# Design review: an antibody Fv against a PaaI family thioesterase

An aspartate in a strongly acidic loop is the most distinctive residue of this site on the PaaI family thioesterase from Luteococcus. Beside the loop, strands present a mixture of charged and nonpolar side chains. All structures and binding outcomes here come from computational prediction, not measurement.

Target sequence: MGFREHTGVIAEANAPVARVSTDDTAENASGGVHGGLIATLVDAAMGKAARLTTDDDAKVVTVQLSITYLNGAKPGDELVARAEVLKSSKNLALVTCEVHREGDDEHIAQAQATFAISHKD

Starting Fv: VH: QVELVQSGAEVKKPGESLKISCKGSGYTFTNYGVGWVRQAPGKGLEWMGIIRPENGVTRYSPSFQGQVTISADKSISTAYLQWSSLKASDTAMYYCATFSYTSRSLQYWGQGTLVTVSS VL: DIALTQPASVSGSPGQSITISCTGTSSDGRRLVLVSWYQQHPGKAPKLMIYDVSKRPSGVSNRFSGSKSGNTASLTISGLQAEDEADYYCSSSGNRPNTLVFGGGTKLTVL

This is the structural model for those sequences.
Amino acid sequence: MGFREHTGVIAEANAPVARVSTDDTAENASGGVHGGLIATLVDAAMGKAARLTTDDDAKVVTVQLSITYLNGAKPGDELVARAEVLKSSKNLALVTCEVHREGDDEHIAQAQATFAISHKD
Amino acid sequence: QVELVQSGAEVKKPGESLKISCKGSGYTFTNYGVGWVRQAPGKGLEWMGIIRPENGVTRYSPSFQGQVTISADKSISTAYLQWSSLKASDTAMYYCATFSYTSRSLQYWGQGTLVTVSS
Amino acid sequence: DIALTQPASVSGSPGQSITISCTGTSSDGRRLVLVSWYQQHPGKAPKLMIYDVSKRPSGVSNRFSGSKSGNTASLTISGLQAEDEADYYCSSSGNRPNTLVFGGGTKLTVL
């Protein structure tokens, strides 16, 4: 069972969006959703955004990820991460991401990342 | 009980300015965008643009860029749509609606503000 | 941005199922991904009926369903009732975040 399957994070096929349904396994010591799960969620959405800028066979890897946690999420929340490419080139993608809670749209987190793109030739 | 209440109908002459309002209640105003939609008499819905009250950022449809100003005052949970000089072609119903970032749709709608511009 | 094309009108009899189409086209190859549907009765504000292609907001009858195949989305209304007579608009995200485009609208007549 792969890491993504353990987290429950699901990326949309043709959009720079990822979702996760949280439960008690996502709880941190303070009773909120663990920041590591939110980090996985934003990396999935932003990685998808970067992937959509390039060829199917290019290698896309995270170089840097920065997250600002704005509001706490609770186990049971449904979280949606939506990414946007700010700038891309042959070898790099600069991406932002927002995480909102489904239901009341509370702004849970804001992220920024840099992805490296490697081509086979 | 999410509610968006818009200011009342307006009758104006060409060249006059106008600012109409949209007040939200029953939800956290800054969690949603506020979108504006125009509907000319007998016509379909037209996307005008959005403001994000959390940070004041606006984005306009190309057809409306430079034609109107969208703004918000988050301290009173209110968004605004403003013209500096009205034209007869601005005669329409104007709706505000909450833009949900998770569904990417207009979830809750105001009742509309009818603006009539005639000589 | 993507342009959305709907038929100008459709009609059906009470109890029938009807389908309203929404086809996306663009000059830049952008494909239709997420679609919302709005119902508008005369003189009233629009109401969100479907989002994310096929999801219903709380309080919307399960007679309303949405689907997508390729660049065409469909709204299906089963068990057609007189109160379903309204204008229906599809909507999709524009090219930039937090932007929308609307289809031209479809008038549903219940005969």

The aspartate is D105. Target residues have no prefix, while H: and L: mark the binder's heavy and light chains. Numbering is sequential along each chain and follows no antibody scheme.

## Step 1. Lysine at H:52

With R to K at position H:52, the Fv is predicted to bind worse than the starting design. The arginine, in CDR-H2, forms a salt bridge with E98 on a target strand, and the lysine variant has no reliable placement. Lysine keeps the charge, so arginine's reach or hydrogen-bonding geometry may matter in this starting background. The mutation is dropped.

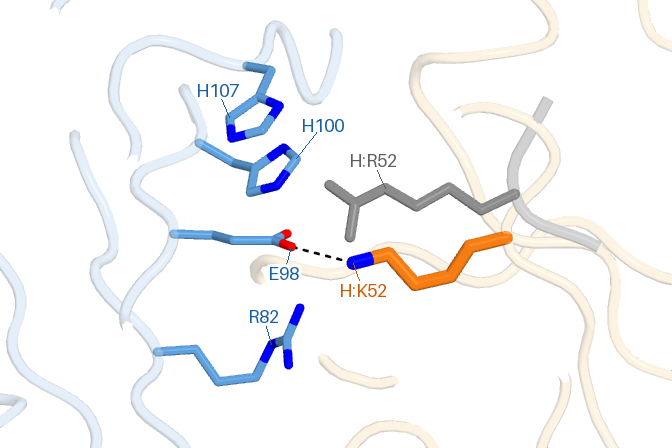
R to K at H:52 is shown near E98, H100 and H107, with the old side chain gray, the new one orange and target residues blue. Dashes in these pictures mark polar contacts in a single prediction; the text counts only contacts that most of the models share.

## Step 2. Glutamate at H:31

The mutation here is N to E at position H:31, and predicted binding worsens. The CDR-H1 asparagine hydrogen-bonds to the D104 backbone and rests against D105. The variant's contacts are uncertain, but glutamate lacks the amide's donor group and plausibly meets repulsion from the acidic loop. Asparagine stays.

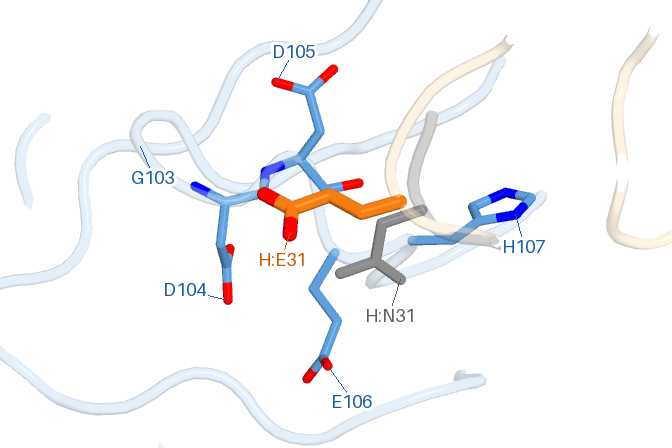
N to E at H:31 is overlaid on the earlier design's pose, beside D104, D105 and E106.

## Step 3. Mutations at H:31, H:52 and L:97

Together, N to R at position H:31, R to T at H:52 and P to K at L:97 push modelled binding downward. They replace the asparagine at the acidic loop, the arginine paired with E98 and a CDR-L3 proline lying against E84. No dependable complex emerges, and the loss cannot be assigned to one mutation. The starting Fv remains the best design so far.

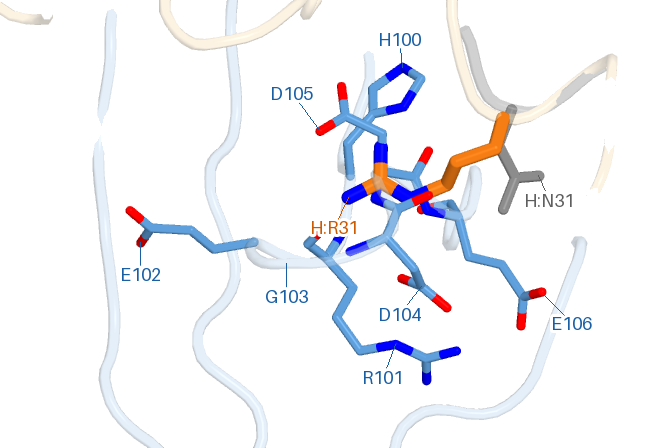
N to R at H:31 is superimposed on the earlier pose, with target residues H100 through E106.

## Step 4. Threonine at H:32

For Y to T at position H:32, the computed interface binds about as well as before. The CDR-H1 tyrosine lies against D104 and D105, whereas the smaller threonine touches only D105. The aromatic ring and its contact with D104 therefore seem dispensable. With nothing gained, tyrosine is retained.

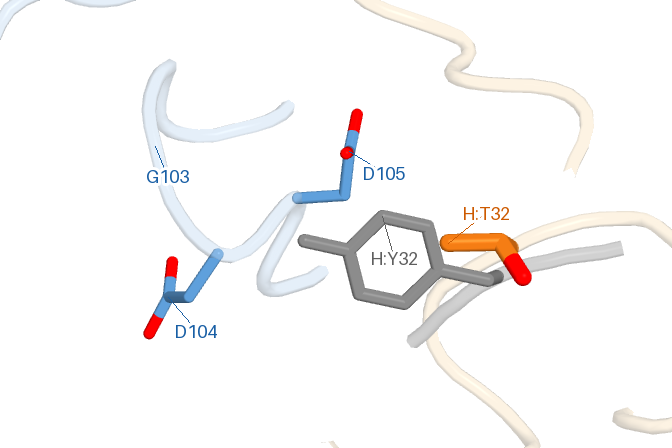
Y to T at H:32 is shown beside G103, D104 and D105.

## Step 5. Tyrosine at H:104

This step makes R to Y at position H:104, and predicted binding improves. Both side chains sit in CDR-H3 against R82, an arginine on a target strand. Tyrosine probably suits that neighbor better because it removes a pairing of positive charges and offers a ring to the flat guanidinium group. H:Y104 is carried forward.

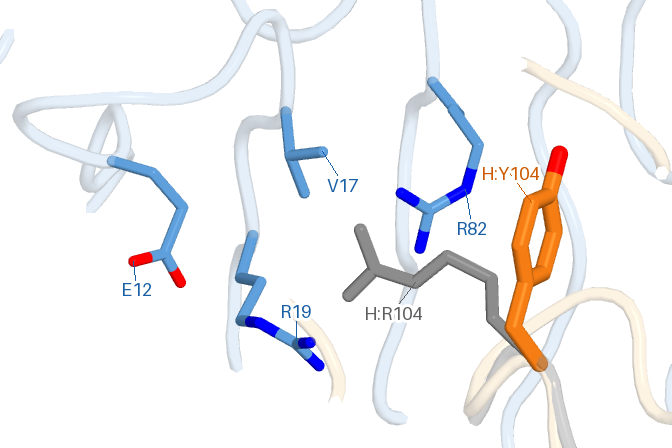
R to Y at H:104 is shown with V17, R19 and R82.

## Step 6. Mutations at H:100, H:102 and H:104

Combining S to D at position H:100, T to I at H:102 and Y to E at H:104 sends expected binding sharply downward. In the best design so far, H:S100 and H:T102 both hydrogen-bond to D105, the threonine also fits against V80 and H100, and H:Y104 meets R82.

The variant cannot be placed with confidence. Trading two hydroxyls near D105 for an acid and a hydrocarbon is a likely cause, although losing the tyrosine may contribute. None of these mutations is kept.

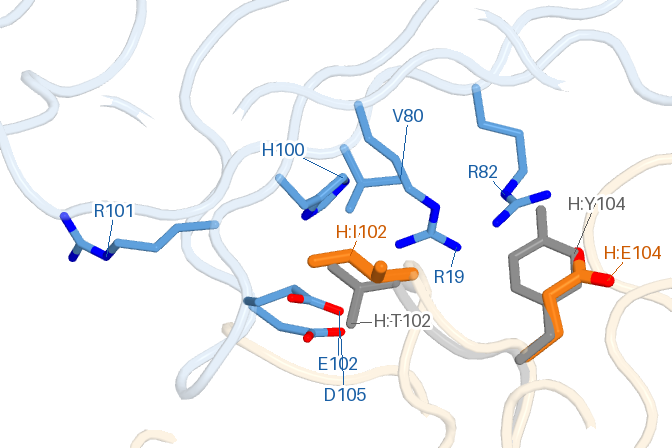
T to I at H:102 and Y to E at H:104 are overlaid on the earlier pose, near V80, R82, H100 and D105.

## Step 7. Glutamate at L:31

With R to E at position L:31, the Fv is predicted to bind much the same. This CDR-L1 arginine touches N14 in a target loop. Glutamate keeps that contact and adds a hydrogen bond to N14, while H:E54 settles against H107. The added contacts bring no clear benefit, and arginine is retained.

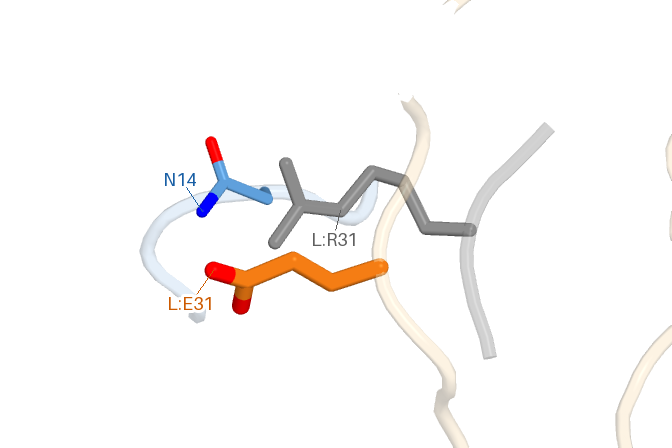
R to E at L:31 is shown next to N14.

## Step 8. Mutations at H:31, H:52 and H:104

Here the mutations are N to S at position H:31, R to K at H:52 and Y to R at H:104, and computed binding worsens greatly. The replaced residues engage the acidic loop, E98 and R82 respectively, and the new arrangement is unresolved. The set repeats the unfavorable lysine of step 1 and undoes step 5, so it says little about serine itself. The step 5 design stands.

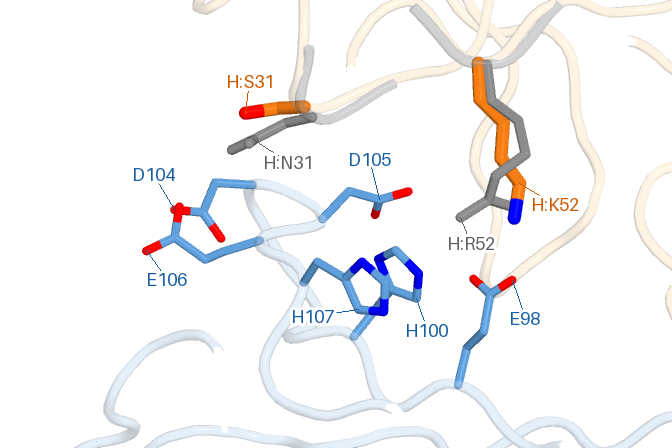
R to K at H:52 and N to S at H:31 are laid over the earlier pose, with E98, D104, D105 and H107.

## Step 9. Arginine at H:31

On its own, N to R at position H:31 drives predicted binding far downward. Asparagine's hydrogen bond to the D104 backbone and its fit against D105 give way to a model with no trustworthy pose. Since both glutamate and arginine do poorly here, the position probably depends on a compact amide more than on charge, even beside an acidic loop. H:N31 stays.

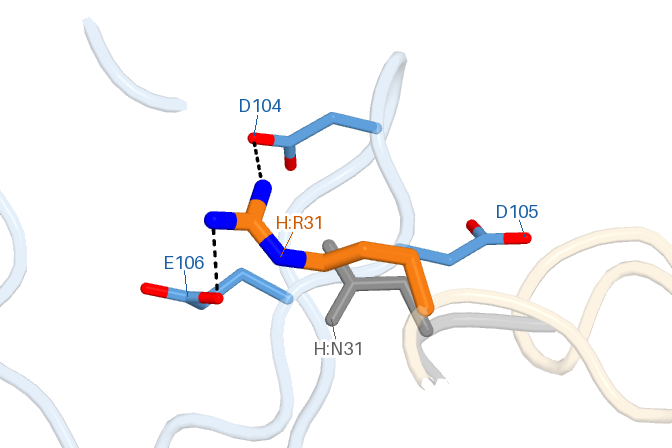
N to R at H:31 is shown with D104, D105 and E106.

## Step 10. Mutations at H:52 and L:97

For R to S at position H:52 with P to L at L:97, the modelled interface binds far better. Serine gives up the E98 salt bridge and makes no lasting contact. Where proline touches only E84, leucine lies across R82, A83, E84 and E98, and its backbone hydrogen-bonds to E84.

Elsewhere, L:R96 gains a salt bridge with E84, H:N31 hydrogen-bonds to E106, H:E54 rests against H107, and L:K55 no longer sits near the like charge of R19. Leucine offers a larger nonpolar surface and the backbone NH that proline lacks, which could explain the gain, but this step does not separate the two mutations. Both are carried forward.

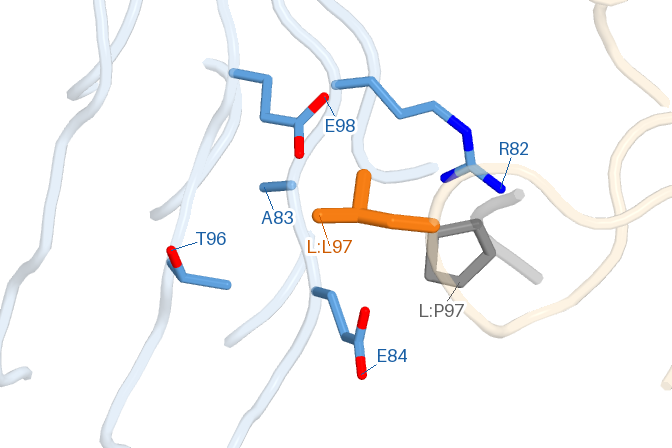
P to L at L:97 is shown with R82, A83, E84 and E98.

## Step 11. Mutations at H:101, L:30 and L:97

This step combines Y to F at position H:101, R to S at L:30 and L to D at L:97, and predicted binding falls steeply. Beforehand, H:Y101 leans on the target's H100 and bonds to D105 through its backbone, L:R30 grazes N14, P16 and L52, and L:L97 covers the strand surface.

The variant's pose is uncertain. An aspartate near E84 and E98 is a reasonable suspect, though its effect is not isolated. All three mutations are dropped.

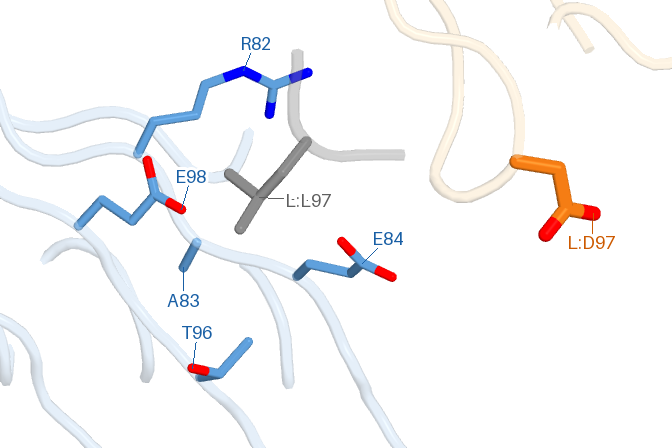
L to D at L:97 is superimposed on the earlier pose, near R82, E84 and E98.

## Step 12. Glutamate at H:100

S to E at position H:100 pushes computed binding strongly downward. Serine hydrogen-bonds to D105, and the glutamate variant yields no reliable complex. A longer, negative side chain would be expected to lose that bond and repel the aspartate, which also fits the result with an acid here in step 6. Serine stays.

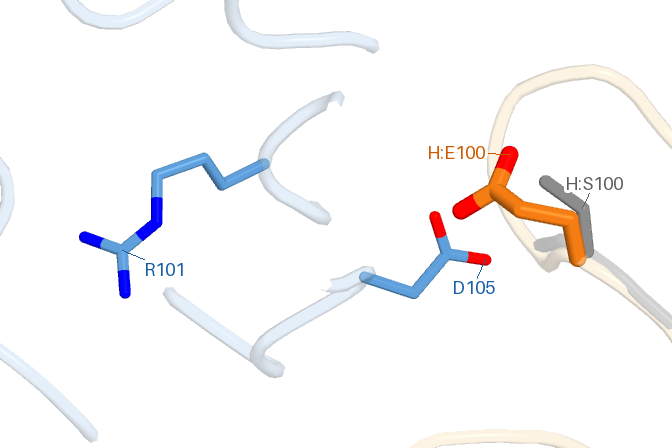
S to E at H:100 is overlaid on the earlier pose, beside R101 and D105.

## Step 13. Glutamate at L:31 in the step 10 design

With R to E at position L:31, the Fv is now predicted to bind better. Both residues touch N14 and share a backbone-to-backbone hydrogen bond with it, and glutamate even brings its charge close to E12. The local contacts thus do not explain the gain, though a new hydrogen bond from the L:N95 backbone to R82 may contribute. The same mutation is neutral in step 7, so its value appears to depend on the surrounding design. L:E31 is carried forward.

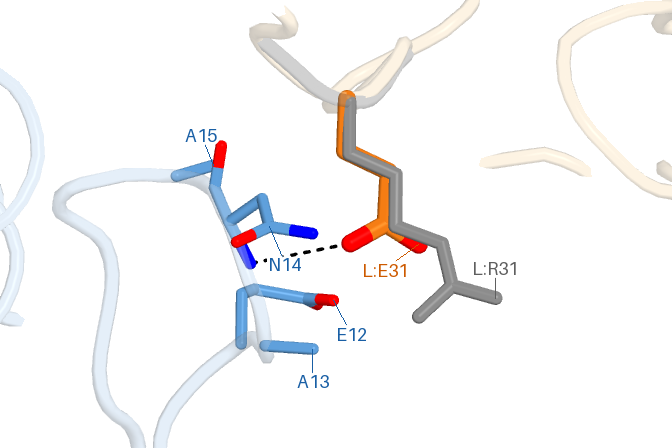
R to E at L:31 is shown along E12, A13, N14 and A15.

## Step 14. Arginine at H:52

The mutation here is S to R at position H:52, and modelled binding holds about level. Serine has no stable partner, whereas arginine restores the E98 salt bridge and hydrogen-bonds to H100 and H107. The cost of ordering and desolvating a long, charged side chain may offset those bonds once L:L97 also contacts E98. The tie points to leucine as the main source of the gain in step 10. Serine is retained.

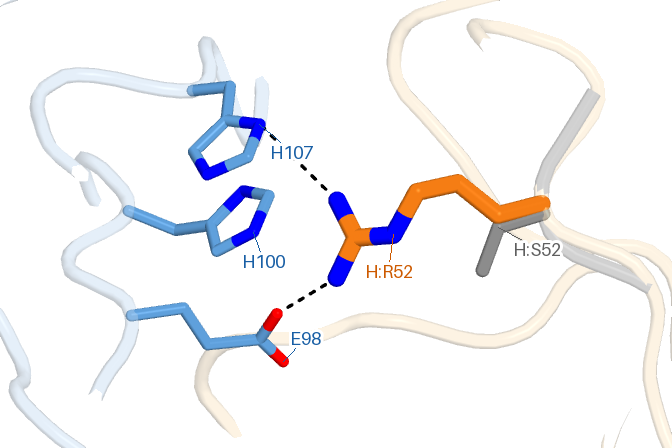
S to R at H:52 is shown with E98, H100 and H107.

## Step 15. Mutations at L:31 and L:93

Together, E to R at position L:31 and S to D at L:93 move predicted binding downward. Arginine still touches N14 but lacks the backbone hydrogen bond. In CDR-L3, aspartate turns serine's hydrogen bond with R82 into a salt bridge. However, the backbones of L:G94 and L:N95 release R82, and L:K55 loses a salt bridge with E102.

One new charge pair may not repay the loss of that network, but reversing step 13 could also account for the decline. Neither mutation is kept.

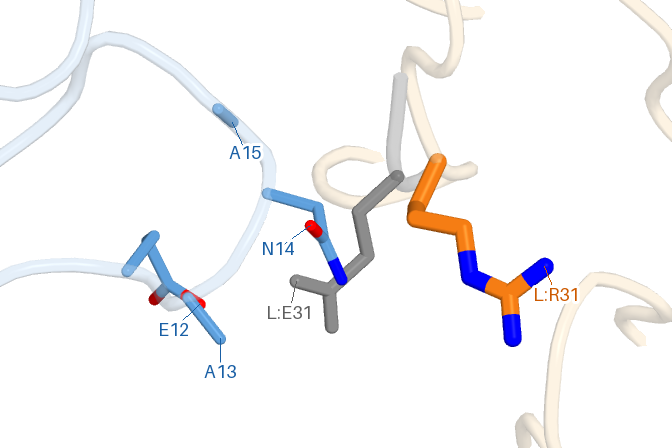
E to R at L:31 is shown near E12 and N14.

## Step 16. Mutations at H:32, H:104 and L:34

For Y to K at position H:32, Y to F at H:104 and L to G at L:34, the computed interface binds better. Lysine gives up tyrosine's hydrogen bond to the G103 backbone and its contact with D104, but stays against D105 and forms a salt bridge with it. Phenylalanine keeps the R82 contact and also reaches V17. Glycine, in CDR-L1, loses leucine's slight brush with V17 and R19.

L:V33 shifts from E12 to V17, and E102 loses both its like-charge neighbor L:D52 and its salt bridge with L:K55. Charge pairing at D105 and nonpolar contact around V17 are both plausible contributors, with neither isolated. All three mutations are kept.

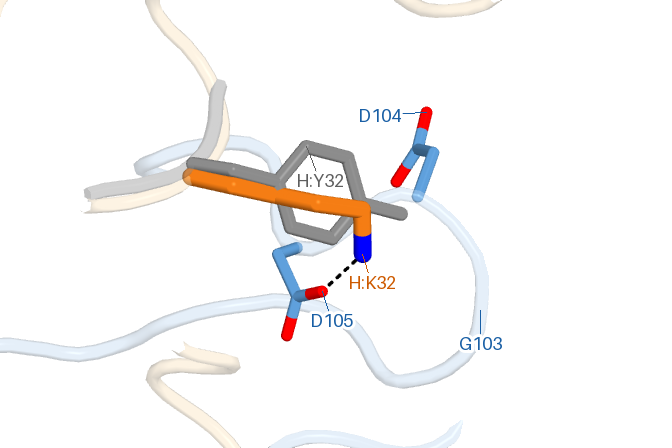
Y to K at H:32 is shown beside G103, D104 and D105.

## The resulting design

The step 16 design ranks highest, with a confidently modelled interface and far better predicted binding than the start. It differs from the start in carrying H:K32, H:S52, H:F104, L:E31, L:G34 and L:L97.

Final Fv: VH: QVELVQSGAEVKKPGESLKISCKGSGYTFTNKGVGWVRQAPGKGLEWMGIISPENGVTRYSPSFQGQVTISADKSISTAYLQWSSLKASDTAMYYCATFSYTSFSLQYWGQGTLVTVSS VL: DIALTQPASVSGSPGQSITISCTGTSSDGRELVGVSWYQQHPGKAPKLMIYDVSKRPSGVSNRFSGSKSGNTASLTISGLQAEDEADYYCSSSGNRLNTLVFGGGTKLTVL

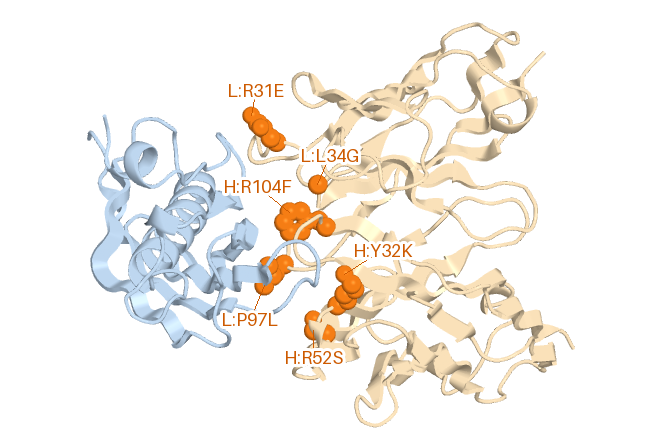
The whole final complex is shown with the target pale blue, the binder pale orange and the side chains that differ from the start as orange spheres.

## What this target wants from a binder

At the acidic loop, the predictions favor compact, neutral hydrogen-bonding groups: the hydroxyls of H:S100 and H:T102 at D105, supported by the H:Y101 backbone, and the amide of H:N31 at the D104 backbone. H:32 is more tolerant and accommodates a lysine that pairs with D105.

On the strands, they favor nonpolar surface despite the many charges, with an aromatic ring at H:104 against R82 and V17, and leucine at L:97 across R82, E84 and E98. Polar contacts complete the modelled interface: L:S93 and the L:G94 backbone with R82, H:R59 with E84, H:E54 with H107, and L:D52 with R19. Once the step 10 mutations are present, glutamate is preferred at L:31 beside N14, and arginine at H:52 is optional.

The predictions argue most clearly against glutamate at H:100, glutamate or arginine at H:31, and arginine at H:104, as well as lysine at H:52 in the starting background. Aspartate at H:100, L:93 or L:97, isoleucine at H:102 and glutamate at H:104 also deserve caution, although each appears only alongside other mutations.